The target is a phosphopantetheine-binding protein from Actinomycetes, or possibly one domain of it.

Target sequence: MKPRHPDAAERSTALTAIWREVLRNEDLSENSDLFEYGGMSLHVLQIVGRIYDTLGIDVKPRHVFRHSSPLGLSDFLEKESEKGPRTRQSTRP

Starting minibinder sequence: PSAEEIIVDVILAVVLAGLDDEEIRRAAEKMRGMSLQEVIDFTVEFARRHYGEEPARLAKRILEKAVRGEEVELSEFIELIKAMKRALAQ

Folding the sequences together gives this model.
Amino acid sequence: MKPRHPDAAERSTALTAIWREVLRNEDLSENSDLFEYGGMSLHVLQIVGRIYDTLGIDVKPRHVFRHSSPLGLSDFLEKESEKGPRTRQSTRP
Amino acid sequence: PSAEEIIVDVILAVVLAGLDDEEIRRAAEKMRGMSLQEVIDFTVEFARRHYGEEPARLAKRILEKAVRGEEVELSEFIELIKAMKRALAQ
């Protein structure tokens, strides 16, 4: 059973759990930037894999680098779902 | 972390933060035959081209310190990441 379209709160909670597991730090919050908590580039790759396994969402490493907190990535993913399936959709200049 | 670990991490950060899967694969293929100094030079120039002068300078500083055996602080890596993120936001 997989979520069809988790809401923003459910997504942020799941991402926070992933951050905590990958960085081995149960005190992280949805605002915790992975790099400021000792995250390295290889942790980004682990996070991408866990997001696919847990949420069924295919995020790219660049998205996690650019949006490196659970809340930040959740907000990014929310905006992507509102725009449709394509990435790299240009925004208005 | 060892000098090698720092060098690998900077290379991965520079490549992973801005590239899609196909571009990452091509960069990895190009690096496979390079010496350490060639990989460092490639990474710095790659950072300059994709993120600009500031991230390239920061990446170069970290990589040169690692090669010389000088200690690299976590804050230096974070500074590089923030500079890359600022460049990507433009």

All structures and outcomes described here come from computation, and none has been measured experimentally.

The first variant combines A13M, D20E and L88A, which make the starting design a poorer predicted binder. Originally, A13 in binder helix 1 lies against target F65 and forms a backbone hydrogen bond with target S41. Binder loop residue D20 grazes target R62, and L88 in helix 5 rests on target R66. The variant cannot be placed reliably on the target. Methionine may crowd position 13, but the three effects cannot be separated.

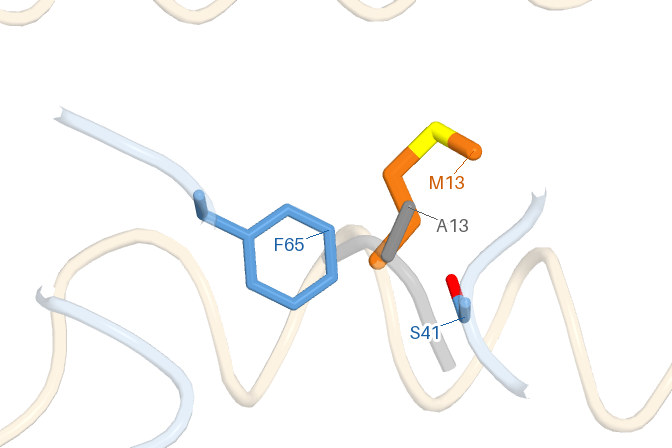
A13M, with the old side chain in gray, the new one in orange, and target residues S41 and F65 in blue. These views use one predicted model apiece and draw its polar contacts as dashes; only those that persist from model to model count as bonds in the text.

For the K85Y variant, the interface is predicted to bind worse. In helix 5 of the starting design, K85 forms a salt bridge with target D33, hydrogen-bonds to target S68 and lies along target R66. No dependable binding mode emerges with tyrosine, whose rigid ring probably fits this polar site less well than a flexible chain.

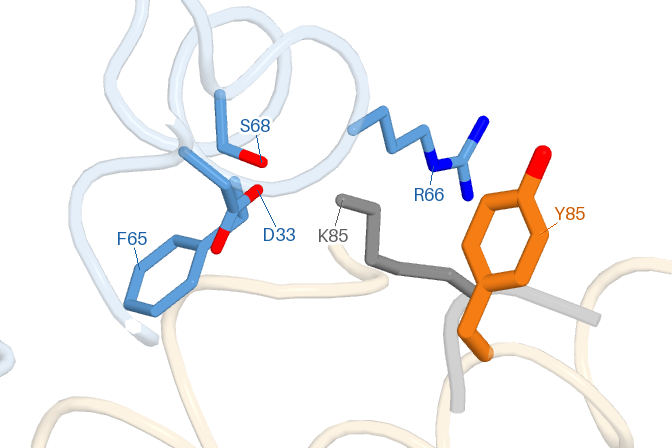
K85Y beside target D33, F65, R66 and S68.

The likely effect of A17M, E71S and I81A together is that predicted binding gets weaker. Binder A17 in helix 1 touches target F65, I81 in helix 5 contacts target F35 and F65, and loop residue E71 has no lasting partner. The new contacts are too uncertain to describe. Shortening I81 plausibly removes hydrophobic cover from the aromatic rings, though no variant tests this alone.

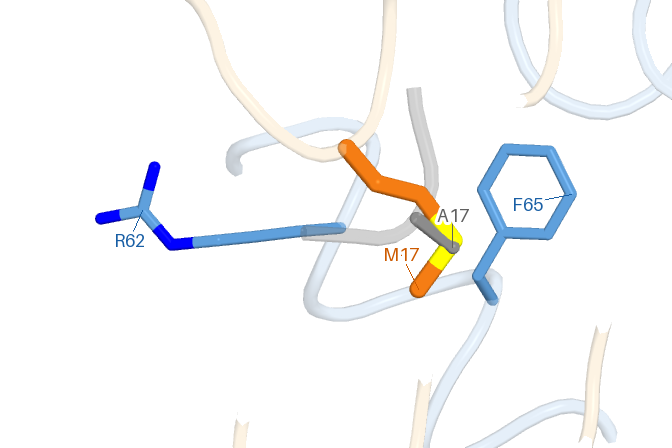
A17M near target R62 and F65.

Relative to the starting design, still the incumbent, L12F with L88K weakens the modelled association. Binder L12 in helix 1 sits against target S41, and L88 against target R66. Again the variant has no trustworthy placement. Phenylalanine may be too bulky, or lysine may bring an unwelcome positive charge near the arginine.

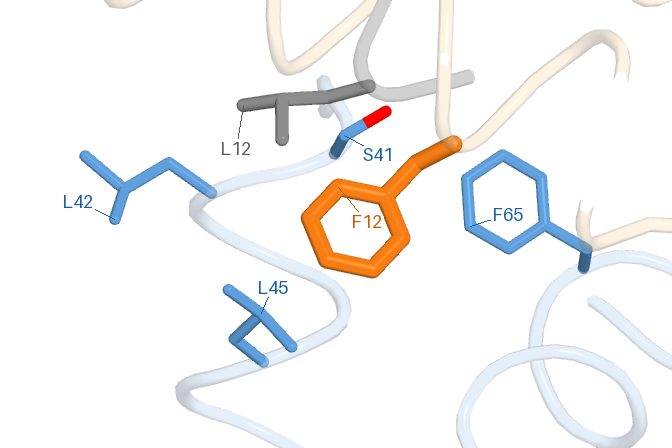
L12F among target S41, L42, L45 and F65.

The variant carrying L19A and I78V is predicted to bind the target better. Binder loop position 19 skims target R62 before and after, and valine at 78 in helix 5 keeps the contact with target F35. The gains appear elsewhere: binder D21 forms a salt bridge with target R62, and binder L74 reaches target G38. The smaller side chains may let their neighbours settle closer. This variant becomes the incumbent.

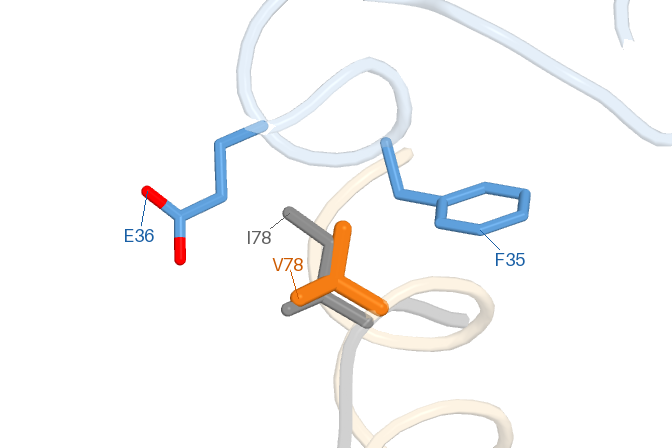
I78V next to target F35 and E36.

Relative to the incumbent, L74W and F77R in helix 5 make the design a far better predicted binder. Tryptophan at 74 rests on target G38, as leucine does. Binder F77 lies against target F35 and M40, whereas R77 only brushes M40. Binder D9, I81 and K85 also lose packing against target S41, F65 and R66, respectively. The contacts do not explain so large a gain. Both mutations are carried forward.

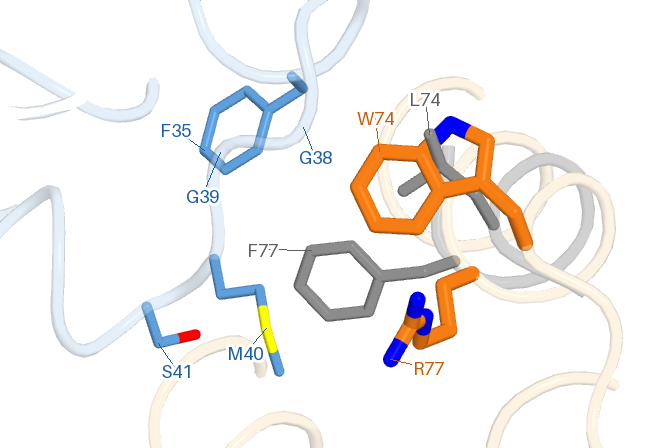
F77R and L74W with target F35, G38, G39, M40 and S41.

With K85Q, the interface is computed to bind better. Glutamine gives up the salt bridge to target D33, keeps the hydrogen bond to target S68 and adds one to the backbone of target F65. Meanwhile binder K82 takes over the pairing with D33, and binder I81 regains F65. An amide can both donate and accept hydrogen bonds, which may suit this site while a neighbour supplies the charge. Q85 joins the incumbent.

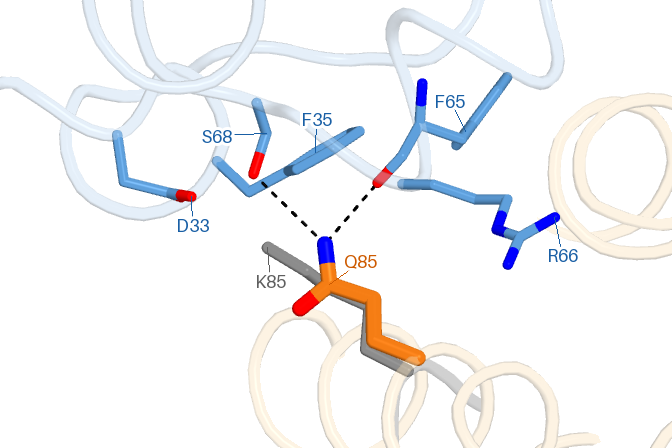
K85Q among target D33, F35, F65, R66 and S68.

The expected effect of D9S with V78R is that binding gets much weaker. D9 in binder helix 1 lies against target M40 and hydrogen-bonds to both the side chain and the backbone of target S41. Serine retains only a backbone hydrogen bond. Binder R78 gains a salt bridge with target E36, but binder L12 and I81 part from target L42 and F65, respectively. Loss of the aspartate network is a plausible cause, although the arginine may contribute. Neither mutation is kept.

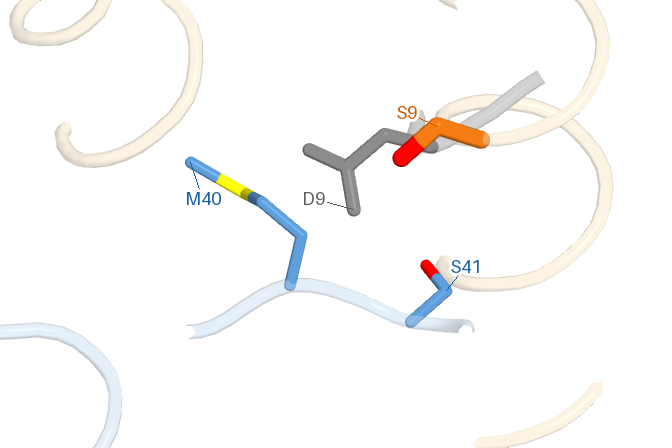
D9S beside target M40 and S41.

Relative to the incumbent, A19Q with R77W greatly weakens the predicted association. Binder Q19 adds a backbone hydrogen bond with target R62. Where R77 touches only target M40, W77 also covers target F35 and hydrogen-bonds to the backbone of target G39. Binder L88, however, loses target R66. The added contacts give no account of the decline, and the incumbent stands.

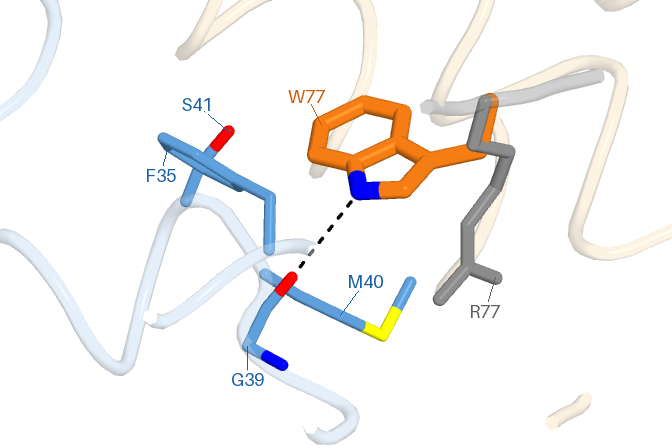
R77W with target F35, G39, M40 and S41.

The variant with A19M and D21W is predicted to bind the target worse. Methionine at binder position 19 remains at the fringe of target R62. In helix 2, D21W exchanges a salt bridge with target K60 for nonpolar contact with target L45 and P61, while binder D20 picks up a salt bridge with R62. The pairing with K60 may be worth more than these replacements. Both mutations are set aside.

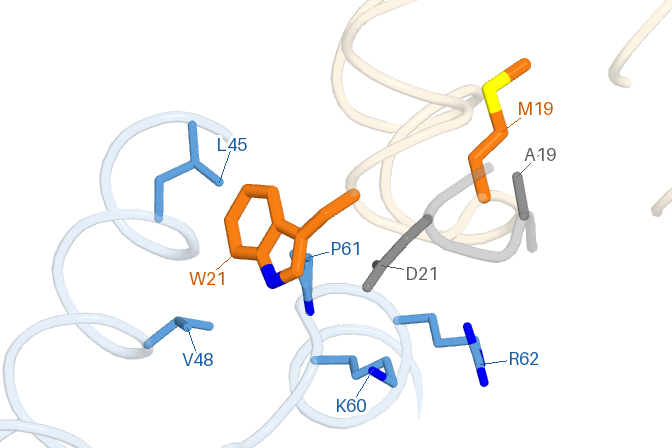
D21W and A19M near target L45, V48, K60, P61 and R62.

A13F alone makes the incumbent a far poorer predicted binder. Binder A13 sits against target F65 with a backbone hydrogen bond to target S41. Phenylalanine touches target F35, M40, S41 and F65, but the hydrogen bond disappears. A large side chain probably props helix 1 away from the target, which would also fit the earlier variant containing A13M. Alanine stays.

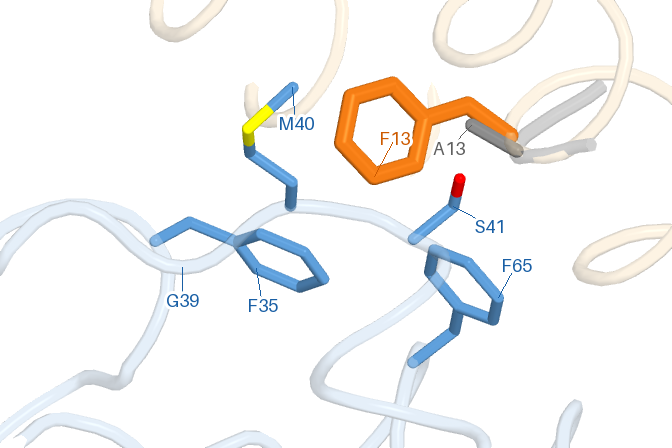
A13F among target F35, G39, M40, S41 and F65.

For the variant combining A17M, W74L and L88A, the modelled interface binds better. Binder M17 keeps target F65 and extends to target R66, adding packing and a backbone hydrogen bond, while A88 still touches R66. Leucine restored at 74 keeps target G38 but gives up target M40. Binder L16 and I81 lose target L45 and F65, respectively. Methionine's reach may help, but no mutation can be credited alone. A17M and L88A each appear in an earlier, poorer variant, so a combination's result need not apply to each member. All three are carried forward.

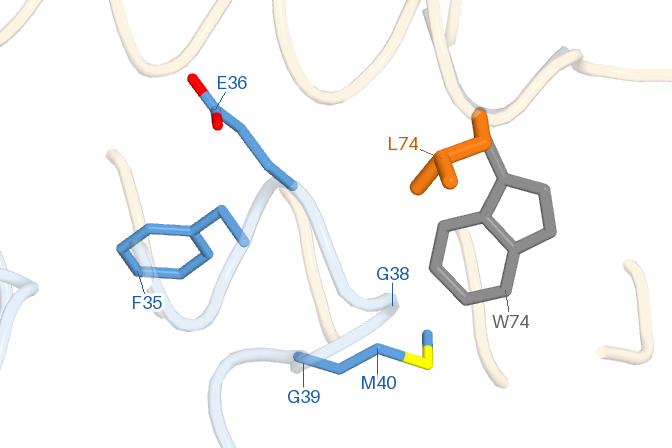
W74L beside target F35, E36, G38, G39 and M40.

The likely effect of L16Y with R77I is that computed binding gets weaker. L16 in binder helix 1 contacts target P61 and F65, and tyrosine adds target L45. Isoleucine at 77 loses the arginine's light contact with target G39 and M40. The cost could come from a hydroxyl on a hydrophobic patch, from removing the arginine, or from both. The incumbent is unchanged.

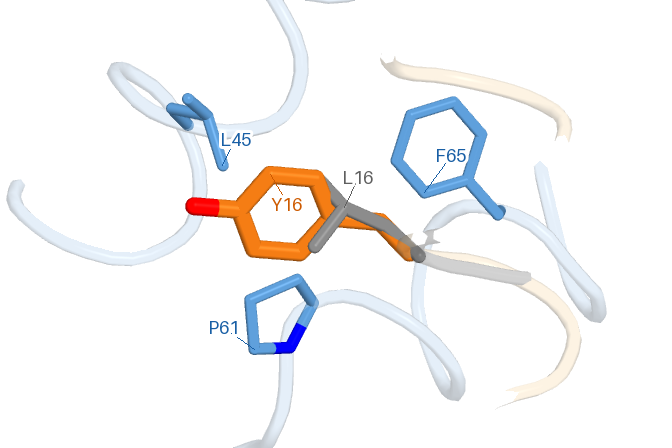
L16Y against target L45, P61 and F65.

Relative to the incumbent, M17L, Q85K and A88L leave the predicted association about the same. Binder L17 keeps target F65 and the backbone hydrogen bond to target R66 but stops packing against that arginine, which position 88 touches either way. K85 retains the glutamine's hydrogen bonds, contacts R66 and pairs with target D33, while binder K82 loses target D33 and E36. Binder D21 gains target R62, and binder I81 regains F65. These exchanges appear to balance, and the incumbent is retained.

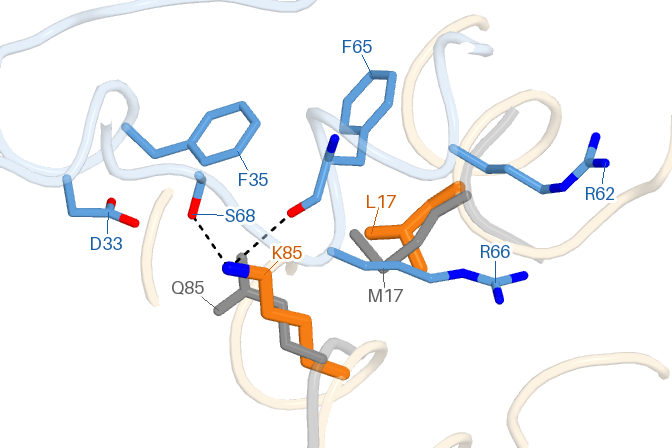
Q85K and M17L with target D33, F35, R62, F65, R66 and S68.

The Q85W variant is predicted to bind the target far worse. Tryptophan preserves the hydrogen bond to the backbone of target F65 but loses the one to target S68, and binder K82 separates from target D33 and E36. Together with K85Y, this suggests that a bulky aromatic ring disrupts the polar network here. Glutamine stays.

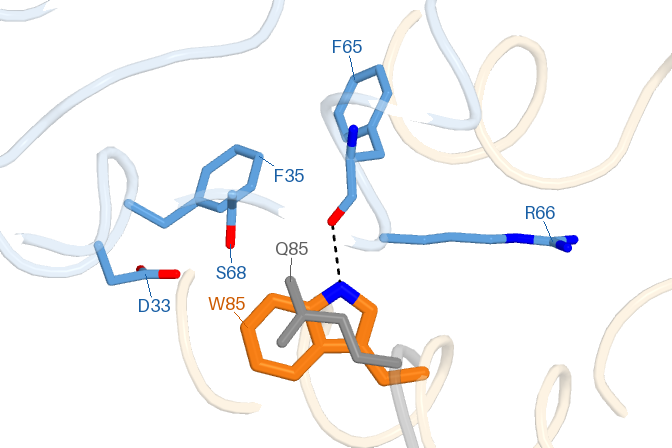
Q85W among target D33, F35, F65, R66 and S68.

Relative to the incumbent, D9Y and A88Y make the design a much poorer binder in the predictions. Binder Y9 has no persistent target contact, so the aspartate's interactions with target M40 and S41 vanish. Y88 reaches target F65 as well as R66, while binder M17 loses its packing on R66. As with D9S, the decline accompanies loss of the hydrogen-bond network, though a second mutation again clouds the cause. Neither is adopted.

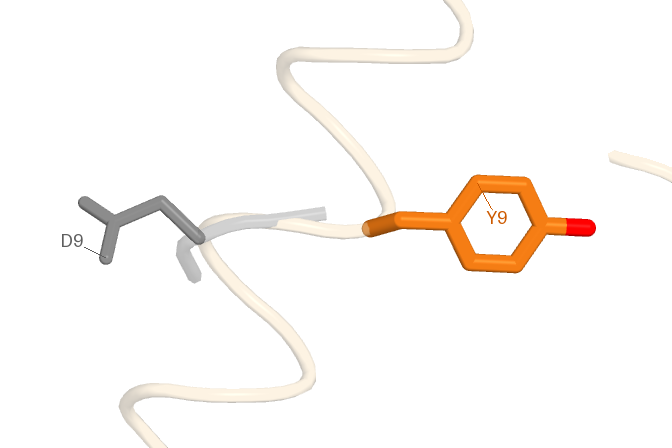
D9Y, with the old binder laid onto the new pose and no target residue near enough to draw.

For the variant with R77P and I81L, the interface is expected to bind far worse. Binder P77 loses the glancing contact with target G39 and M40, while L81 keeps target F35 and adds F65. Binder P1 and V78 lose target M40 and E36, respectively. Proline lacks a backbone amide hydrogen and may distort helix 5, although its effect is not isolated. The incumbent remains.

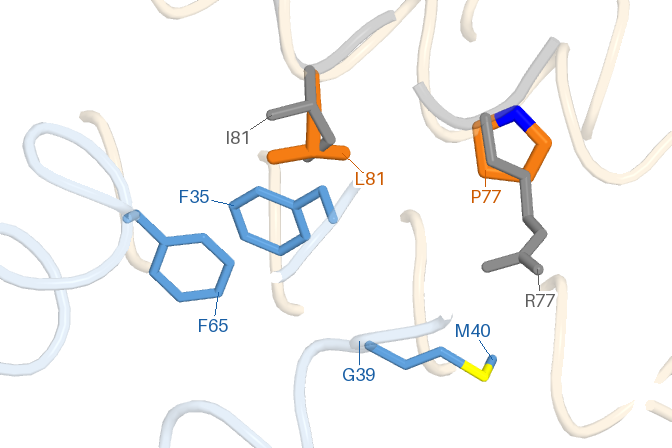
I81L and R77P near target F35, G39, M40 and F65.

The best design overall carries A17M, L19A, F77R, I78V, K85Q and L88A. It is predicted to bind far better than the start, and its interface is modelled with confidence.

Final sequence: PSAEEIIVDVILAVVLMGADDEEIRRAAEKMRGMSLQEVIDFTVEFARRHYGEEPARLAKRILEKAVRGEEVELSERVELIKAMQRAAAQ

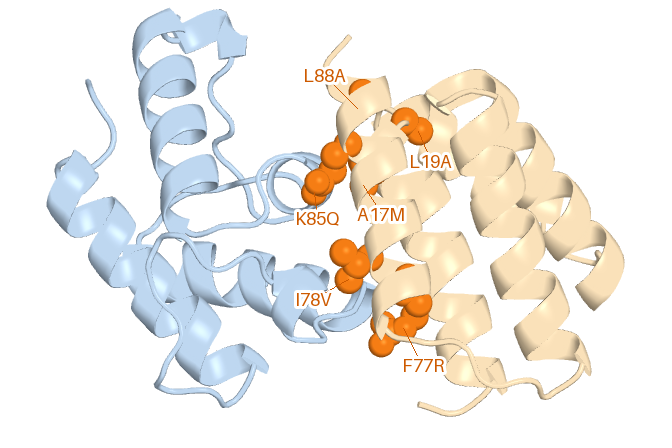
The whole final complex, with the target pale blue, the binder pale orange and the side chains that differ from the start as orange spheres.

The predictions favor a binder that meets this target mainly through helices 1 and 5. On helix 1, they favor aspartate at 9 to hydrogen-bond with target S41, leucine at 12 beside that serine, and a small alanine at 13. Aliphatic side chains cover the target's hydrophobic surface: binder L16 on target P61 and F65, M17 on target F65 and R66, and, from helix 5, I81 on target F35.

Around this core, the favored partners are polar. Binder D21 pairs with target K60, and binder K82 with target D33 and E36. Position 85 suits a flexible side chain that hydrogen-bonds to target S68 and the F65 backbone, with glutamine ahead of lysine in the direct comparison. Alanine at binder positions 19 and 88, arginine at 77 and valine at 78 are supported only in combination with other mutations.

The clearest things to avoid are aromatic side chains at binder positions 13 and 85. With less certainty, the predictions also disfavor replacing D9, D21 or R77, shortening I81 to alanine, and putting proline in helix 5. Bulk that merely adds contact with this target is no assurance of stronger predicted binding.